Study Questions on an Antibody Fv and an HTH DNA Binding Domain Protein

The target is an HTH DNA binding domain protein from an unclassified member of the Caudoviricetes: MSKQTEIDKLKRRIETLVYENKFLKRENDRLVKKNERMRKKEEQRMKKAEEEEKKELAYFIKQQRTSLDLTRAELARSIGVSSSRLLNYEKGEGRLEGMKEVSEKINDFRKGKNKR

The starting antibody, with each chain numbered sequentially from its first residue: VH: QVQLQQSDAELVKPGASVKISCKASGYTFNYKYFHWVKQKPEQGLEWIGYILLYDGETKYNEKFKGKATLTADKSSSTAYMQLNSLTSEDSAVYFCKMGANYYWGQGTTLTVSS VL: DIVMTQSQKFMSTSLGNRVSVTCKASQNVDDFLAWFQQKPGQSPKTLIYSASSRNSGVPDRFTGSGSGTDFTLTINNVQSEDLAEYFCQQDYRGRITFGGGTKLEIK

Computed backbone of the complex, before any changes:
Amino acid sequence: MSKQTEIDKLKRRIETLVYENKFLKRENDRLVKKNERMRKKEEQRMKKAEEEEKKELAYFIKQQRTSLDLTRAELARSIGVSSSRLLNYEKGEGRLEGMKEVSEKINDFRKGKNKR
Amino acid sequence: QVQLQQSDAELVKPGASVKISCKASGYTFNYKYFHWVKQKPEQGLEWIGYILLYDGETKYNEKFKGKATLTADKSSSTAYMQLNSLTSEDSAVYFCKMGANYYWGQGTTLTVSS
Amino acid sequence: DIVMTQSQKFMSTSLGNRVSVTCKASQNVDDFLAWFQQKPGQSPKTLIYSASSRNSGVPDRFTGSGSGTDFTLTINNVQSEDLAEYFCQQDYRGRITFGGGTKLEIK
Repeated sequence: MSKQTEIDKLKRRIETLVYENKFLKRENDRLVKKNERMRKKEEQRMKKAEEEEKKELAYFIKQQRTSLDLTRAELARSIGVSSSRLLNYEKGEGRLEGMKEVSEKINDFRKGKNKR
Repeated sequence: QVQLQQSDAELVKPGASVKISCKASGYTFNYKYFHWVKQKPEQGLEWIGYILLYDGETKYNEKFKGKATLTADKSSSTAYMQLNSLTSEDSAVYFCKMGANYYWGQGTTLTVSS
Repeated sequence: DIVMTQSQKFMSTSLGNRVSVTCKASQNVDDFLAWFQQKPGQSPKTLIYSASSRNSGVPDRFTGSGSGTDFTLTINNVQSEDLAEYFCQQDYRGRITFGGGTKLEIK
């Protein structure tokens, strides 16, 4: 077998590998772009869901306070938070975890009051 | 993103009962107030009551006590209103609404006819 | 019961004009006031909540003002799609009452 025949085999092999490498790079780029789009959509969905949850918590806090005939100062003392934090939560302007914690304290206060 | 889907229109006879549903989709928050509202063309909008999904707390307009019963299924985020002893005065469009997220259901038309 | 009064049942205006819809509460409702738009055969659509906060997707030509007992919905640069009925609503202490509505006509 001639040296030229071995060179021709290697050239065909190199061409095949170059083609395969180009295909895989294009496919990888496509998948990376797809994943970035999906991540951005999911981030937007989560941000909107958090804002909607804060609106619902703010509404709950406002409605429970006024239904109990309490001022912000009175409710704040009863559940152990500052009046300024309670005001922010009623506006929907707080961290979600803090608003959830206050909502649970209001719920416990309401249930404790009803048990008497 | 959040949608309130109500059950289909109902045609019923006087004296019957009906149960209208309102399903919230789009998230799982449980401190939802589901309000129910009656609309007749010449009588405007009337509030029936609310149910709090979390623990089933209800509040009723006195006019509708005994007429309407509000229940909810927390696991499916669905509120229900049962109307009893139906008369032609109960013929109306009934809406559910959520207080804070400012969404109204599409309405359920109830027709009470002999 | 807190009575909500919309003193004008009908209003007529021209495209591009500014119109104000008023609502009066029989008692102080703080900022527990919302404005709804309802077109014939459709469910209501919330425009304004907490007296002055614009709901998502509502054009900024809609503004809400007032507190306590006197509230105003202002529509600037009125468009043909603003042909509708407008209701105020209070929800102080979880109980809802509605205004009687104001029908806006476009000349």

Every structure and every binding outcome described here is computed, not measured at the bench.

Problem: The first mutant carries one mutation in the second heavy CDR loop, D to G at position 55. How does it compare with the starting antibody, which is the incumbent?

Solution: The mutation is predicted to be harmless, with binding about the same, so the incumbent stays. Heavy D55 forms a salt bridge with target R110, while G55 has no side chain to do so and only grazes that residue. Since little changes, the salt bridge probably contributes little overall.

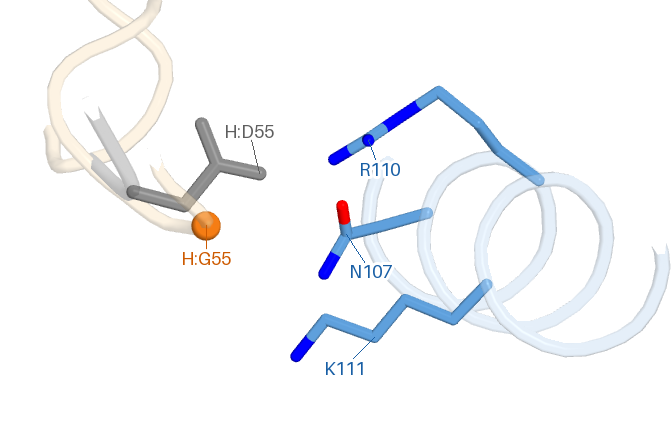
Heavy D to G at position 55, with the old side chain gray, the new one orange and target residues N107, R110 and K111 blue. The close-ups each come from a single predicted structure, whose polar contacts are dashed; some don't hold up in repeat predictions, and the text doesn't count them.

Problem: A mutant changes Y to F at position 27 in the first heavy CDR loop, and G to P at 99 and Y to K at 103 in the third. What is the expected effect?

Solution: The three together are predicted to be neutral, and the incumbent is kept. Heavy Y27 has no lasting contact with the target, whereas F27 rests against target E56. G99 only brushes target Y59, and P99 sits firmly against it. Y103 loses a slight touch on target E52 when it becomes lysine. The small gains may simply be too weak to matter.

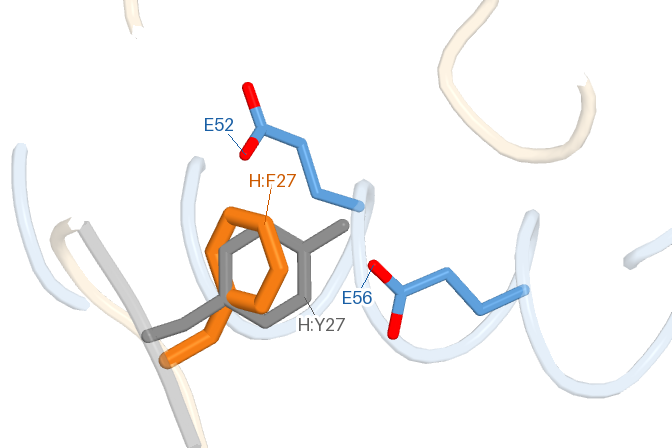
Heavy Y to F at position 27, near target residues E52 and E56.

Problem: Next come heavy L to K at position 52 and D to E at 55, both in the second CDR loop, with G to R at 99 in the third. Does this mutant hold up?

Solution: It scores far below the incumbent, which remains in place. In the incumbent, heavy L52 lies against target F60, D55 pairs with target R110, and G99 barely meets target Y59. The mutant's predicted placement is too uncertain for its new contacts to be read. A charged lysine facing the aromatic F60 is a plausible problem, but the trial cannot say which mutation does the damage.

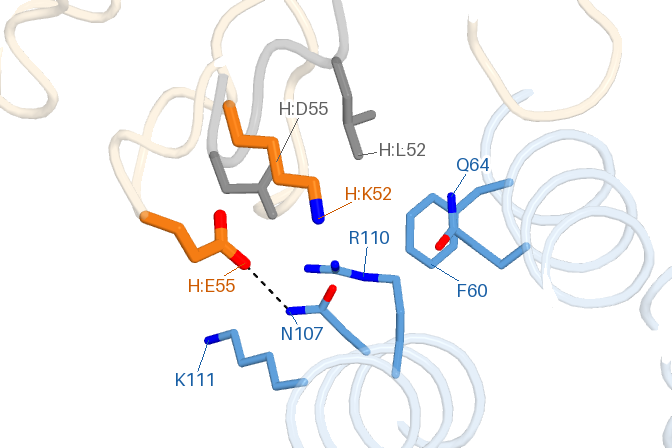
Heavy D to E at position 55 and L to K at position 52, with target residues F60, Q64, N107, R110 and K111.

Problem: Heavy D becomes N at position 55 in the second CDR loop, while A becomes V at 100 and N becomes D at 101 in the third. Is this mutant stronger or weaker?

Solution: Neither, by prediction: it scores level with the incumbent, which carries on. Heavy N55 gives up the salt bridge with target R110 for light touches on N107 and R110. V100 keeps A100's contacts with target E56 and Y59, adds K55, and gains a backbone hydrogen bond to E56. N101 had bonded to E56, whereas D101 pairs with target K55 but sits near the like-charged E52. These gains and losses may cancel.

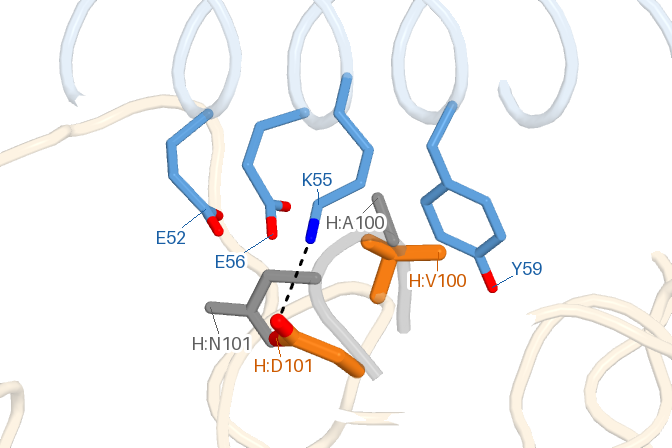
Heavy A to V at position 100 and N to D at position 101, with target residues E52, K55, E56 and Y59.

Problem: A single mutation, Y to D, is made at position 31 in the first heavy CDR loop. What follows?

Solution: The predicted effect is strongly negative, and the incumbent is unchanged. Heavy Y31 lies against target L57 and F60. With D31 no trustworthy placement emerges, so its own contacts cannot be described. The likely reason is that a small, charged side chain is a poor partner for those two nonpolar residues.

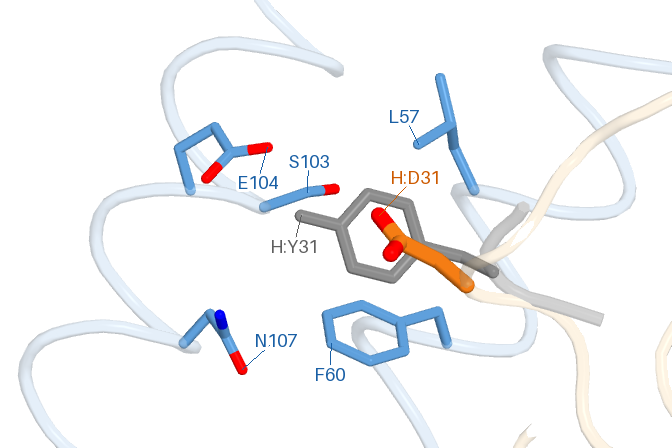
Heavy Y to D at position 31, the mutant laid onto the earlier design's pose, with target residues L57, F60, S103, E104 and N107.

Problem: This mutant combines heavy Y to S at position 33 in the first CDR loop, heavy G to A at 99 in the third, and light D to G at 91 in the third light CDR loop. Should it replace the incumbent?

Solution: No; it is predicted to bind more weakly. Heavy Y33 rests against target Y59, F60 and Q63 and hydrogen-bonds to Q64, and S33 keeps none of this. A99 touches Y59 as faintly as G99 did. Light D91 loses its hydrogen bond to target Y59 and its backbone bond to Q63, leaving G91 with a faint touch on Y59. The loss of aromatic surface at heavy 33 probably contributes, though light 91 changes too.

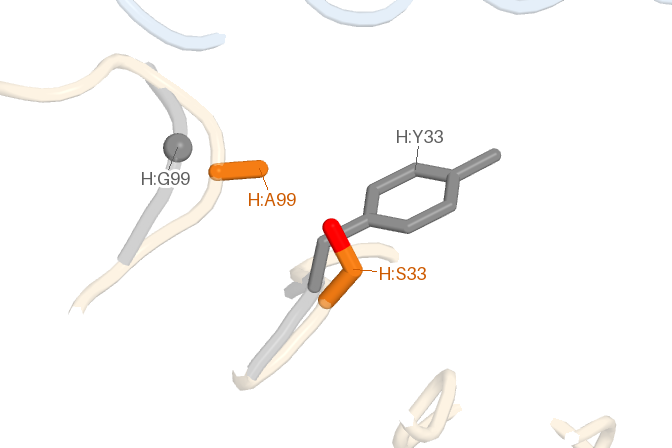
Heavy Y to S at position 33 and G to A at position 99, the old binder laid onto the new pose, with no target residue close enough to be drawn.

Problem: Heavy Y becomes F at position 31 in the first CDR loop, and light D becomes R at 91 in the third. How does the pair fare?

Solution: The pair is expected to be harmless, and the incumbent stands. Heavy F31 keeps Y31's contacts with target L57 and F60 and also reaches S103 and E104. Light R91 still hydrogen-bonds to target Y59 and now rests against it, but loses the backbone bond to Q63. The result suggests that the aromatic ring at heavy 31 matters more than its hydroxyl.

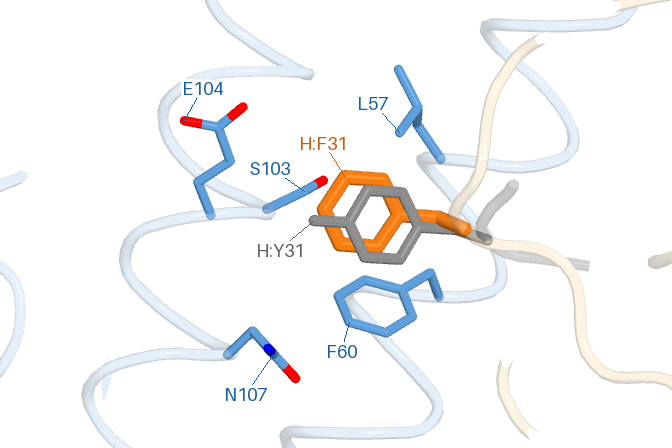
Heavy Y to F at position 31, with target residues L57, F60, S103, E104 and N107.

Problem: Two mutations fall in the first heavy CDR loop: F to V at position 29 and Y to L at 33. Helpful or harmful?

Solution: Harmful, according to the prediction, so the incumbent is retained. Heavy F29 touches target E53, E56 and L57, but V29 keeps only E53. L33 holds on to target Y59 and Q63 while losing F60 and the hydrogen bond to Q64. Leucine cannot make that bond, which may explain part of the drop; the two mutations are not separated.

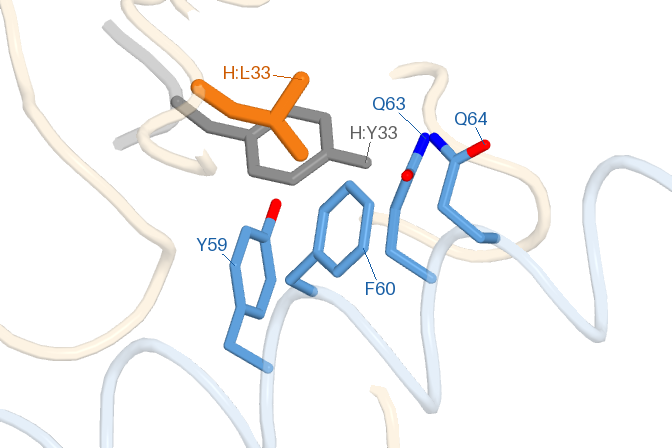
Heavy Y to L at position 33, with target residues Y59, F60, Q63 and Q64.

Problem: In the third heavy CDR loop, A becomes H at position 100 and nothing else changes. What is the verdict?

Solution: This mutant is predicted to bind more tightly and becomes the incumbent, so H100 is carried forward. Heavy A100 lies against target E56 and Y59. H100 keeps both, adds K55, hydrogen-bonds to E52, and gains a backbone bond to E56, although heavy H35 loses its hydrogen bond to Y59. Histidine's larger, polar ring plausibly suits this mix of charged and aromatic neighbors.

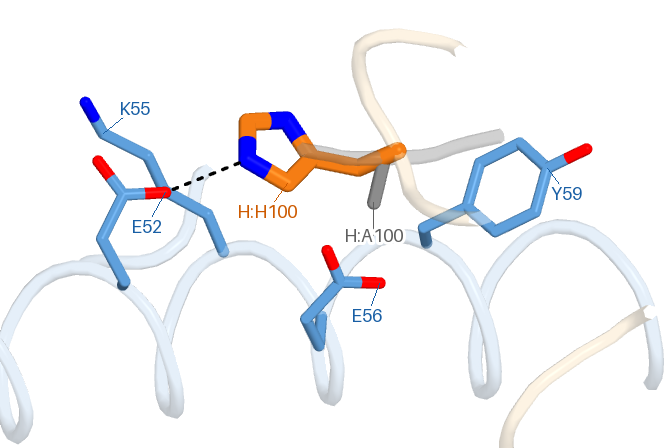
Heavy A to H at position 100, with target residues E52, K55, E56 and Y59.

Problem: The same position is changed again, this time heavy H to P at 100. Does proline serve as well?

Solution: It is expected to be a weaker binder, and the incumbent keeps H100. P100 retains only the contact with target Y59; those with E52, K55 and E56 disappear, and heavy Y33 no longer rests against target Q63. Proline's side chain has no polar group to replace what histidine offers, a likely cause of the loss.

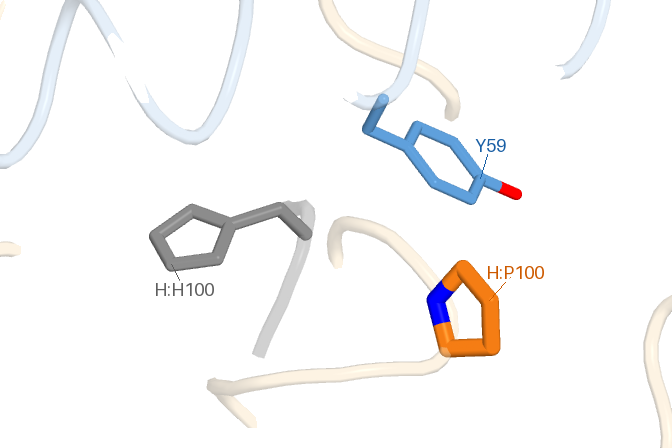
Heavy H to P at position 100, the old binder laid onto the new pose, with target residue Y59.

Problem: Heavy Y becomes L at position 31 in the first CDR loop, and D becomes T at 55 in the second. What does the model expect?

Solution: The predicted effect is negative, so the incumbent is not replaced. Its Y31 touches target L57 and F60 and hydrogen-bonds to E104 and N107, whereas L31 keeps only F60. D55's salt bridge with target R110 gives way to a faint touch of T55 on N107, and heavy Y54 also loses N107. Leucine's lack of a ring and a hydroxyl may matter here, but the mutations came together.

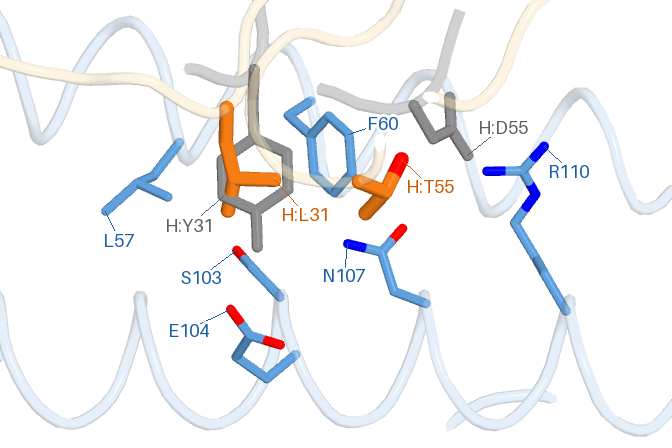
Heavy Y to L at position 31 and D to T at position 55, with target residues L57, F60, S103, E104, N107 and R110.

Problem: One light-chain mutation is made in the third CDR loop, Y to G at position 92. How much does it matter?

Solution: A great deal: the mutant scores far below the incumbent, which stays. Light Y92 rests against target T66, and G92 hardly meets it. Contacts also vanish elsewhere: heavy L52 with target F60, light F32 with Q63, and light D91 with Y59, while heavy H35 regains a bond to Y59. Removing the whole aromatic side chain is the evident change, yet the T66 contact alone does not explain so large a drop.

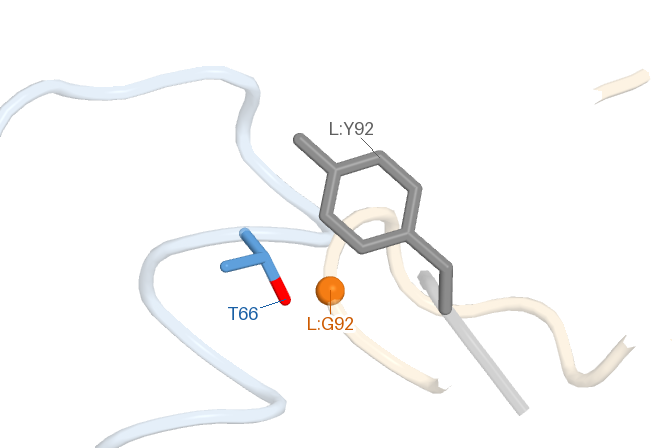
Light Y to G at position 92, with target residue T66.

Problem: Heavy Y to I at position 27 and F to I at 29, in the first CDR loop, are joined by Y to F at 102 in the third. Is the mutant better off?

Solution: It is predicted to be harmful, and the incumbent remains. Heavy Y27 only skims target E52, but F29 lies against E53, E56 and L57, and Y102 against Y59. All three replacements lack lasting target contacts. Heavy Y31 also loses its bond to E104, and H100 its backbone bond to E56. Isoleucine's inability to hydrogen-bond may suit this acidic stretch poorly, but no single mutation can be blamed.

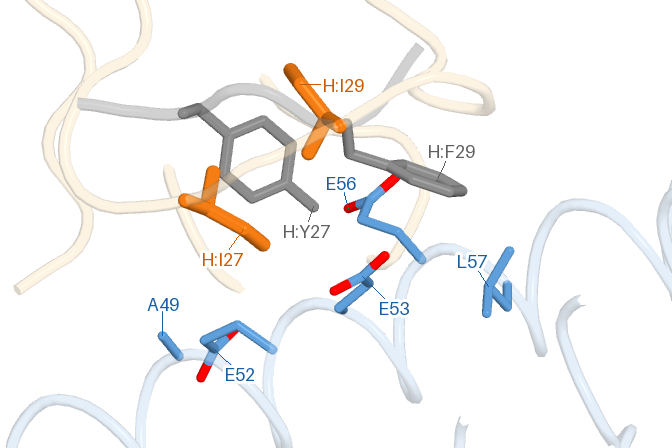
Heavy F to I at position 29 and Y to I at position 27, with target residues A49, E52, E53, E56 and L57.

Problem: Heavy K becomes S at position 32 in the first CDR loop, and E becomes Q at 57 in the second. Which way does the prediction go?

Solution: The predicted effect is positive; the mutant becomes the incumbent, with S32 and Q57 carried forward. Heavy K32 makes no lasting contact, while S32 hydrogen-bonds to target E56. E57 just reaches target Q64 and R110, but Q57 hydrogen-bonds to Q64 and rests against R110. Both new side chains are neutral and polar, which fits these bonds, though their separate shares are unknown.

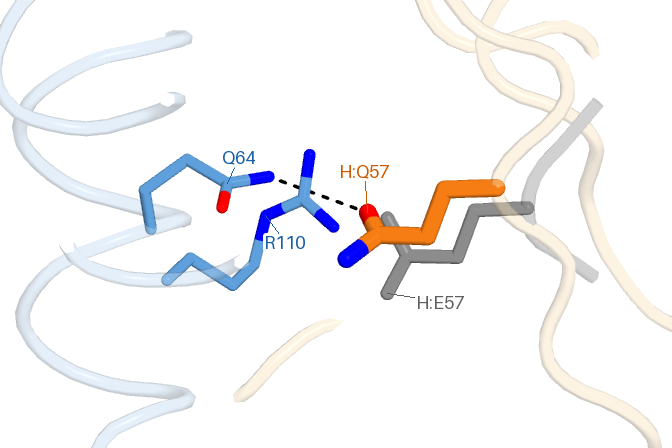
Heavy E to Q at position 57, with target residues Q64 and R110.

Problem: In the second heavy CDR loop, G becomes D at position 56. Does the added charge count?

Solution: Apparently not: it is predicted to be harmless, and the incumbent keeps G56. Neither residue has a lasting target contact, which fits the flat result. The only listed shift is at heavy H100, whose hydrogen bond moves from target E56 to E52.

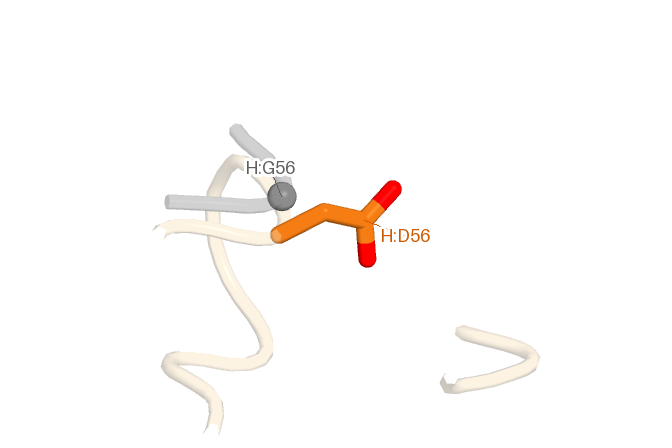
Heavy G to D at position 56, with no target residue close enough to be drawn.

Problem: Three heavy mutations arrive together: F to S at position 29 in the first CDR loop, D to N at 55 in the second, and N to K at 101 in the third. Do they improve on the incumbent?

Solution: They do, by prediction. The mutant scores above the incumbent and takes its place, carrying S29, N55 and K101. F29 lies against target E52, E53 and E56; S29 keeps E56 and hydrogen-bonds to E53, while heavy Y27 gains contacts with E52 and E53. N55 trades salt bridges with target R110 and K111 for a hydrogen bond to N107. N101 has no lasting contact, but K101 forms a salt bridge with E52. Heavy Y31 loses S103 and its bond to E104, and light D91 loses a bond to Q63. The opposite charges of K101 and E52 offer one likely reason for the gain, but credit cannot be divided.

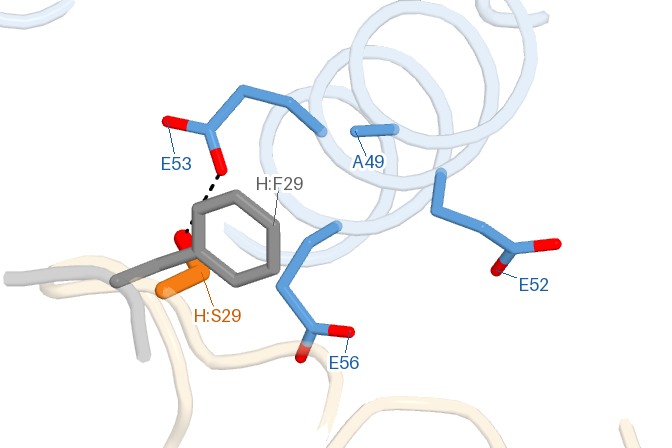
Heavy F to S at position 29, with target residues A49, E52, E53 and E56.

This last mutant is the overall best, and it is predicted to bind far more tightly than the start. It differs in six heavy-chain residues: S29, S32, N55, Q57, H100 and K101. Its sequence is: VH: QVQLQQSDAELVKPGASVKISCKASGYTSNYSYFHWVKQKPEQGLEWIGYILLYNGQTKYNEKFKGKATLTADKSSSTAYMQLNSLTSEDSAVYFCKMGHKYYWGQGTTLTVSS VL: DIVMTQSQKFMSTSLGNRVSVTCKASQNVDDFLAWFQQKPGQSPKTLIYSASSRNSGVPDRFTGSGSGTDFTLTINNVQSEDLAEYFCQQDYRGRITFGGGTKLEIK

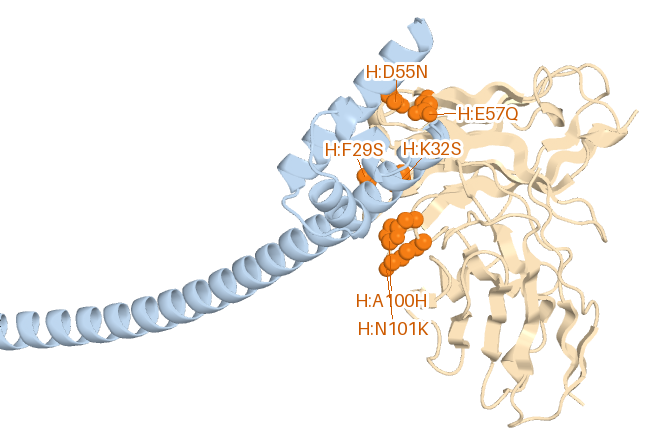
The whole final complex, with the target pale blue, the binder pale orange and the side chains that differ from the start shown as orange spheres.

What does this target want from a binder? The predictions favor an aromatic residue at heavy 31, against target L57 and F60: phenylalanine is tolerated, aspartate is strongly disfavored, and leucine appears in a weaker pair. Tyrosine at heavy 33 looks valuable beside target Y59, F60, Q63 and Q64, though both replacements were tested in company. Light Y92 is worth keeping, since glycine there is costly. At heavy 100, histidine is favored over both alanine and proline beside target E52, K55, E56 and Y59.

Around target E52, E53 and E56, small polar or positive side chains appear in the improved mutants: serine at heavy 29 and 32, lysine at heavy 101. Glutamine at heavy 57 suits target Q64 and R110 in the same tentative sense. An acid at heavy 55 seems dispensable, as glycine alone does no harm. Light D30 and D31 pair with target K62, and light R93 with D69, but these were never varied, so their importance is untested. The predictions advise against a charge at heavy 31, proline at heavy 100 and glycine at light 92, and they urge caution with lysine at heavy 52, which appears only in a badly failing combination.